Scientist: The target is S-adenosylmethionine decarboxylase proenzyme from a Calditrichota bacterium.

Target sequence: MNSPLGRHMLLELYQCPDNILDSIPAIEKNLLDIVDKINATFVSKSFHHFSPHGVSGVVVIAESHITIHSWPEHNYAAIDVFTCDESIDYKLVEDLMVEKFKSKKHQAQTIKRGEV

Starting minibinder: NEIERNLRRSQRLARQGMAILRRIAEEAGEPYGPFRKGSAQVDVDAIETRADLERLSTAQLRGAIIHFSLMVDLFEAMLARERAYQQQ

This is the structural model for those sequences.
Amino acid sequence: MNSPLGRHMLLELYQCPDNILDSIPAIEKNLLDIVDKINATFVSKSFHHFSPHGVSGVVVIAESHITIHSWPEHNYAAIDVFTCDESIDYKLVEDLMVEKFKSKKHQAQTIKRGEV
Amino acid sequence: NEIERNLRRSQRLARQGMAILRRIAEEAGEPYGPFRKGSAQVDVDAIETRADLERLSTAQLRGAIIHFSLMVDLFEAMLARERAYQQQ
């Protein structure tokens, strides 16, 4: 039994439409739809627009969280997904993020935490 | 400024929430308090004071602590980004 205590996916989304990345409503809808589709338990959210461009935000789910920082001027977003829930399908999350943010190029890396 | 005020608010609420959770855990003889019940949703915009935190269930309190701790990191990143932009 080699299940880690948690997993952290670092997701780089490139070539995303800037109108999505600079919109709190669009980002919020995308992330909450993903939380719904992966059957995670929603806890709280907060999103803040950085002037002149960009959004930073968090969605907290049960024993897990999603964070995003967007740079619309570079068509780029950095998304972190950290969970202690082994049922979370990280490949599904990655695929949904790419689809919802209409990213044409991405990189994903998952780091195991607490291998005891 | 507004980002700095939000940072200080988040730091305070995270610290206060941790203290409350620690007390609950000690009283229950458990590592971090009672087990969660059903949905753990919490309206973080309605939380302004220690008393607001004390009215939360333990599951909601854990959610709030996580939320405000993440907001500290988020606002720190926003401050760094603001400074970099102003130096262009």
């Amino acid at each position: 039994m080699n299940s880690p205590l948690g997993r952290h996916m670092l997701l780089e989304l490139y070539q995303c439409p800037d109108n999505i990345l600079d919109s709190i409503p669009a980002i919020e809808k995308n992330l909450l739809d993903i939380v719904d589709k992966i059957n995670a338990t929603f806890v709280s959210k907060s999103f803040h627009h950085f002037s002149p461009h960009g959004v930073s935000g968090v969605v907290v789910i049960a024993e897990s969280h999603i964070t995003i920082h967007s740079w619309p001027e570079h068509n780029y977003a950095a998304i972190d997904v950290f969970t202690c829930d082994e049922s979370i399908d990280y490949k599904l999350v990655e695929d949904l993020m790419v689809e919802k943010f209409k990213s044409k190029k991405h990189q994903a890396q998952t780091i195991k935490r607490g291998e005891v | 400024n507004e980002i700095e005020r939000n940072l200080r608010r988040s730091q305070r609420l995270a610290r206060q929430g941790m203290a409350i959770l620690r007390r609950i855990a000690e009283e229950a003889g458990e590592p971090y308090g009672p087990f969660r019940k059903g949905s753990a949703q919490v309206d973080v915009d309605a939380i302004e004071t220690r008393a607001d935190l004390e009215r939360l269930s333990t599951a909601q309190l854990r959610g709030a602590i996580i939320h405000f701790s993440l907001m500290v990191d988020l606002f720190e990143a926003m401050l760094a980004r603001e400074r970099a932009y102003q130096q262009q």

Colleague: All the structures and outcomes here are computed, not measured, so real binding may differ.

Scientist: The first mutant changes the binder's Q to L at position 41 and E to T at 82. Q41, in a loop, touches target F42, and E82, in helix 3, touches target F50. Is predicted binding improved?

Colleague: No, it regresses sharply. The model finds no reliable placement for the binder, and this pair alone can't show which substitution is responsible.

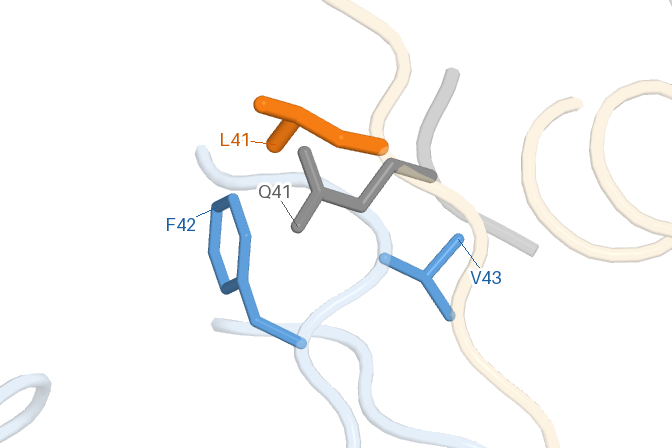
Q to L at binder position 41 near target F42 and V43, with the old side chain gray, the new one orange and target residues blue. Only one of the repeated predictions is pictured each time, with dashes for its possible hydrogen bonds; the description keeps to bonds found in a majority of the models.

Scientist: Would L to R at position 70, with A to L at 77, help or hurt? In helix 3, L70 rests against target V58 and H65, while A77 grazes target H69.

Colleague: Hurt, the model suggests. R70 keeps both partners and L77 leans on H69, but binder R81 loses its hydrogen bond to the backbone of target H53, and E82 leaves F50. Charge beside the nonpolar V58 or extra bulk at 77 might shift the helix.

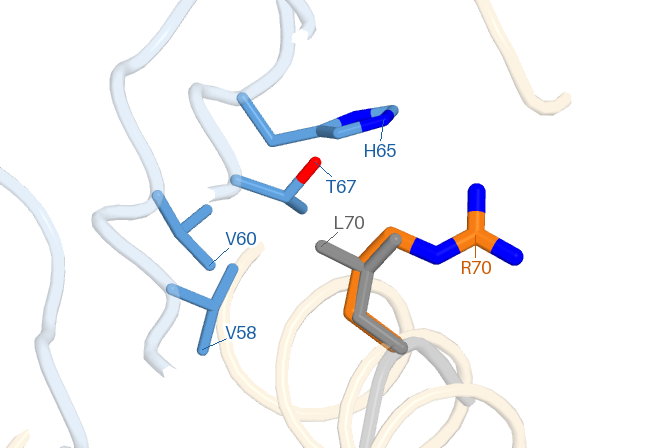
L to R at position 70, with target V58, V60, H65 and T67.

Scientist: What would you anticipate from E to L at position 82 alone, where the glutamate touches target F50?

Colleague: A steep predicted decline, with no dependable pose. Leucine might seem a natural partner for an aromatic ring, but this site apparently needs something glutamate offers, perhaps its reach or polar tip.

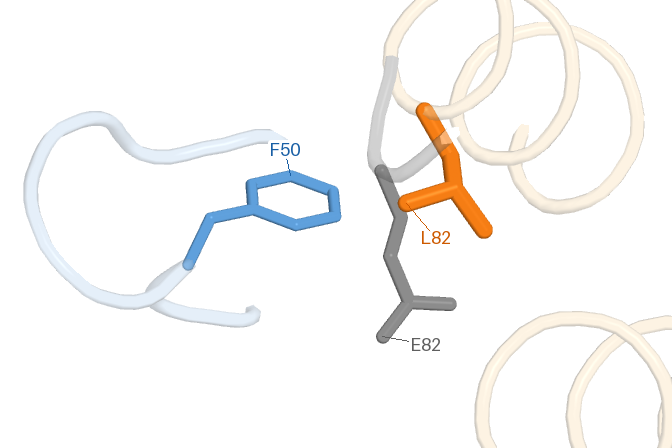
E to L at position 82, beside target F50.

Scientist: Where does L to E at position 70 land relative to the best design so far? That leucine sits on target V58 and H65.

Colleague: Far below it in predicted binding, and the binder has no convincing position. Burying a carboxylate against valine is probably costly, whereas arginine's longer hydrocarbon stem could still pack there.

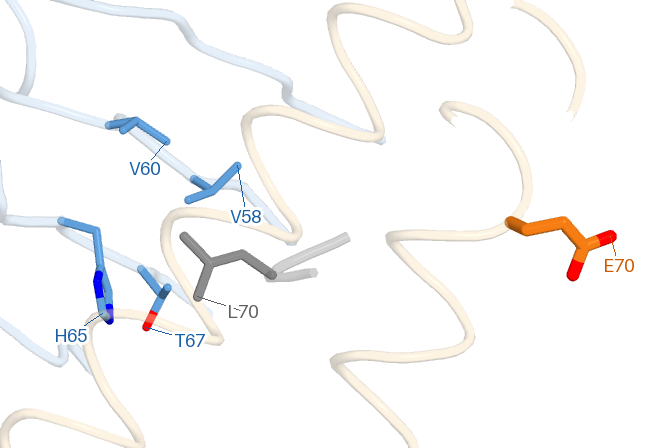
L to E at position 70, overlaid on the earlier design's pose, with target V58, V60, H65 and T67.

Scientist: How does M to F at position 71, with M to K at 78, stack up? Both are in helix 3, with M71 against target S46 and H48, and M78 against target H48 and S56.

Colleague: Far behind, as modelled, with no trustworthy complex. A rigid ring or a new charge may fit poorly where flexible, nonpolar methionines lay, but their effects can't be separated.

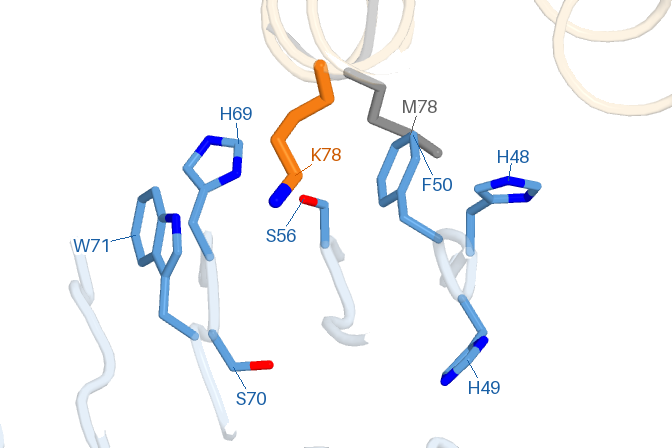
M to K at position 78, with target residues including H48, F50, S56 and W71.

Scientist: Binder R81 packs against target F50 and W71, hydrogen-bonds to the backbone of H53 and S70, and forms a salt bridge with E73. Does R to K at position 81 make the binder less sticky?

Colleague: Yes, less sticky in the prediction. Lysine keeps the aromatic contacts and the S70 bond, but loses the H53 bond and the salt bridge. Arginine's broad guanidinium group can probably serve more partners at once than a single amine.

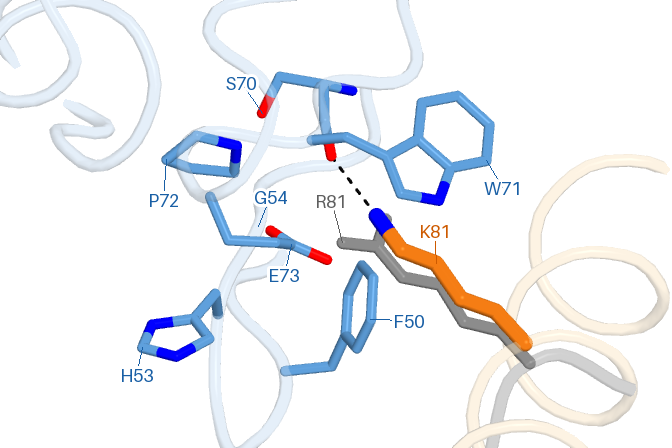
R to K at position 81, with target residues including F50, H53, S70, W71 and E73.

Scientist: Is Q to P at position 41, with A to F at 77, an improvement? Q41 touches target F42, and A77 only brushes target H69.

Colleague: No, a predicted regression. F77 reaches target H69 and W71, but P41 merely skims F42 and V43, and binder H67 slips off target K45 and S46. Either substitution could be unsettling the fit along that strand.

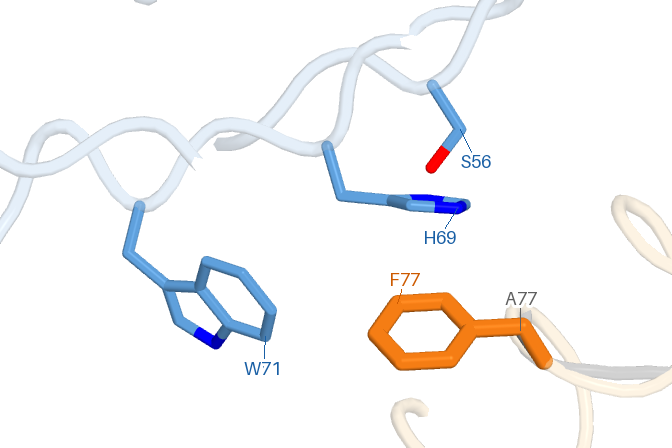
A to F at position 77, with target S56, H69 and W71.

Scientist: Would S to D at position 69, with L to E at 74, help or hurt? Both are in helix 3. S69 has no lasting target contact, and L74 lies on target S56 and G57.

Colleague: They are predicted to help, making this the best design so far. E74 packs against target V58 and hydrogen-bonds to target H69, while D69 makes no stable contact. Binder I3 gains target H48, though M71 loses it and H67 loses K45 and S46. The new hydrogen bond is a plausible cause, but D69 may contribute.

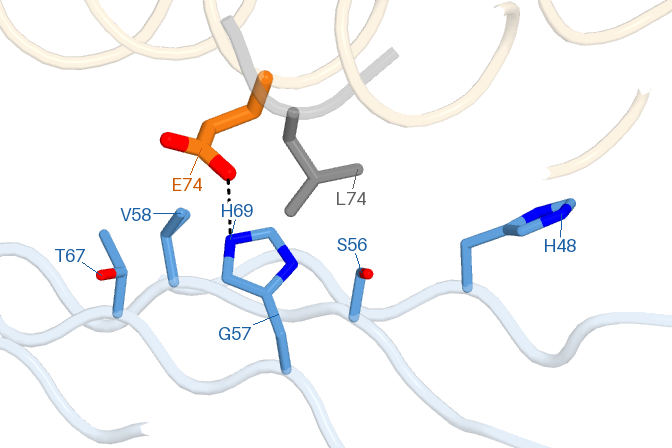
L to E at position 74, with target H48, S56, G57, V58, T67 and H69.

Scientist: Keeping both, what would you expect from A to P at position 77? That alanine now has no consistent target contact.

Colleague: A predicted improvement, so proline stays in the best design so far. It makes no steady contact either, yet binder H67 regains target K45 and S46, and E82 packs against F50. Proline often bends helices, so it may seat helix 3 better.

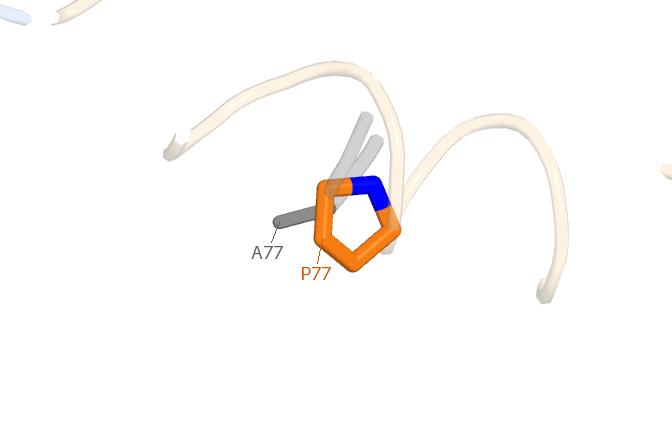
A to P at position 77, with no target residue close enough to draw.

Scientist: Where does G to H at position 38 land against that design? This loop glycine has no persistent target contact.

Colleague: Far below it, with no credible predicted pose. Contacts don't explain this, though the loop may need glycine's flexibility or small size.

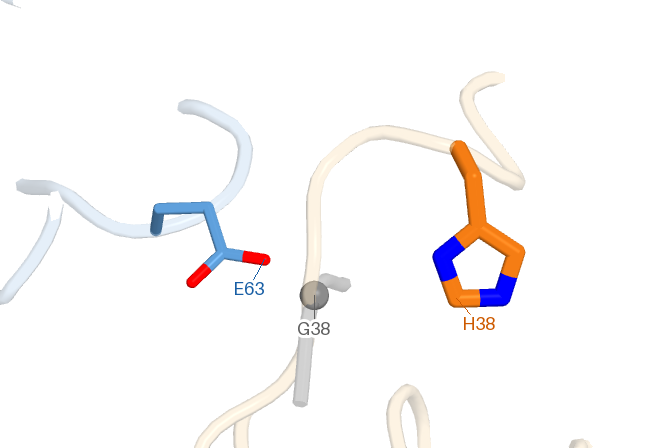
G to H at position 38, overlaid on the earlier design's pose, near target E63.

Scientist: How does M to L at position 78, with R to K at 81, compare? M78 now touches target F50, while R81 rests on target W71 and pairs with E73.

Colleague: Far behind in the modelling, which can't place it reliably. Lysine was already unfavorable alone in the starting design, and branched leucine may add a poor fit against F50.

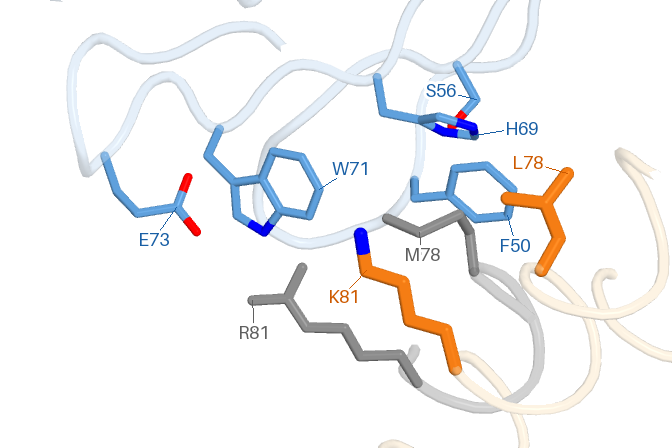
R to K at position 81 and M to L at 78, overlaid on the earlier design's pose, with target F50, S56, H69, W71 and E73.

Scientist: With E to F at position 74 and M to H at 78, is the binder less sticky? E74 touches target V58 and T67 and hydrogen-bonds to H69, and M78 touches target F50.

Colleague: Yes, it is predicted to be much less sticky, with no well-defined pose. Phenylalanine can't make that hydrogen bond, and histidine is stiffer and more polar than methionine, so either could matter.

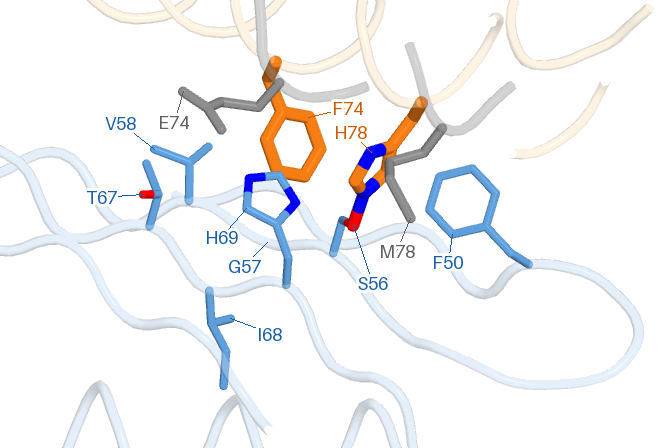
E to F at position 74 and M to H at 78, with target residues including F50, V58, T67 and H69.

Scientist: Does L to E at position 70 improve the current design? The leucine still packs against target V58 and H65.

Colleague: No, it is again a large predicted regression, without a believable complex. The same result in two backgrounds suggests this spot needs nonpolar packing.

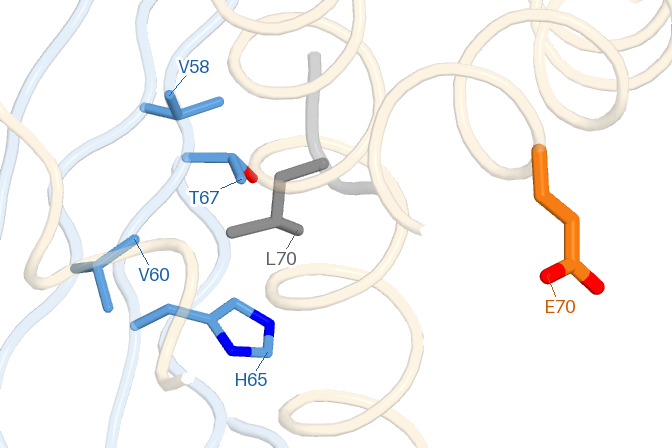
L to E at position 70, overlaid on the earlier design's pose, with target V58, V60, H65 and T67.

Scientist: Would Q to A at position 16, with E to L at 74, help or hurt? Q16, in helix 1, has no regular target contact, while E74 meets target V58, T67 and H69.

Colleague: Hurt badly, by prediction. L74 lies against target S56, G57 and H69 without the hydrogen bond, and binder Q41 loses target V43. A16 makes no stable contact, so I suspect position 74, though an effect on the binder's fold is possible.

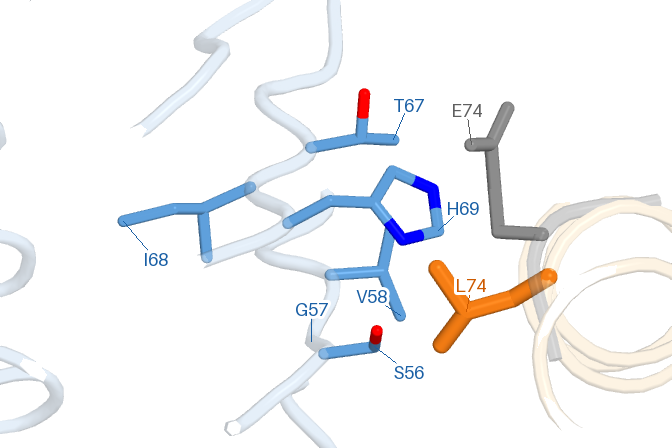
E to L at position 74, with target residues including S56, G57, V58, T67 and H69.

Scientist: What about E to L at position 82 in this background? E82 now touches target F50 and S51 and hydrogen-bonds to the S51 backbone.

Colleague: Expect a steep decline, as the model again finds no firm pose. Leucine can't supply that bond, which supports a role for glutamate's polar tip.

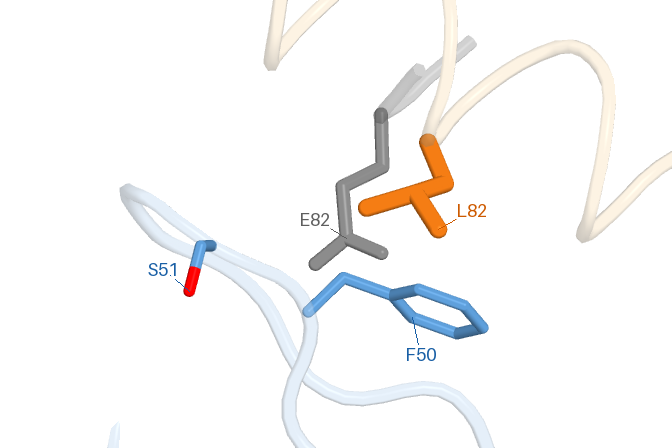
E to L at position 82, overlaid on the earlier design's pose, with target F50 and S51.

Scientist: Where does I to T at position 66, with E to A at 74, land? I66, in helix 3, touches target V60, and E74 touches target V58 and T67 and bonds to H69.

Colleague: Below the best design so far in predicted binding. T66 still meets V60 and binder F75 gains target F50, but A74 hardly reaches V58 or H69. The missing hydrogen bond may be the cost, as may threonine's polarity beside valine.

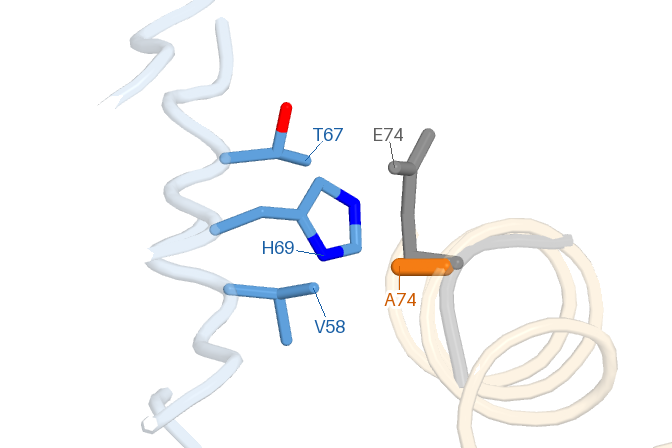
E to A at position 74, with target V58, T67 and H69.

Scientist: Which design is best overall?

Colleague: The one carrying S to D at position 69, L to E at 74 and A to P at 77. It has a confidently modelled interface and far better predicted binding than the start.

Final sequence: NEIERNLRRSQRLARQGMAILRRIAEEAGEPYGPFRKGSAQVDVDAIETRADLERLSTAQLRGAIIHFDLMVDEFEPMLARERAYQQQ

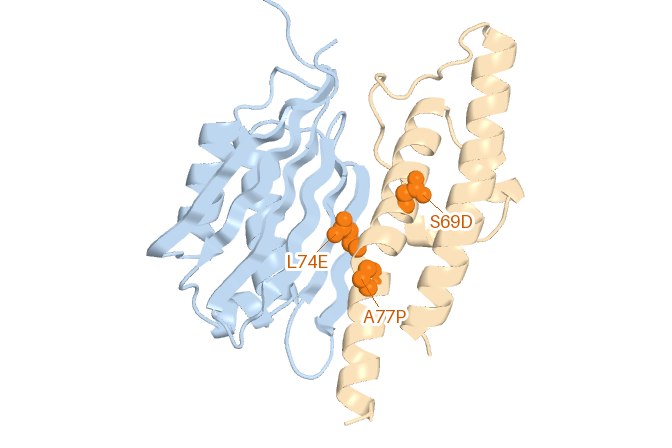
The final complex, with the target pale blue, the binder pale orange and side chains that differ from the start as orange spheres.

Scientist: So what does this target want from a binder?

Colleague: The predictions favor helix 3 lying across the target's strands, with binder V42 pairing backbone to backbone with target V43, and H67 hydrogen-bonding to target S44. They favor nonpolar packing from L70 on target V58 and H65, and probably from I66 on V60 and M78 on F50, though those two were never changed alone.

The favored polar anchors are binder E74 for target H69, R81 for W71 and E73, and E82 for the S51 backbone, with the case for E74 resting on paired substitutions. Proline at 77 and glycine at 38 are preferred despite lacking steady contacts. The predictions argue against glutamate at 70, lysine at 81, histidine at 38, leucine at 82 and, less directly, nonpolar residues at 74 or bulky ones at 77.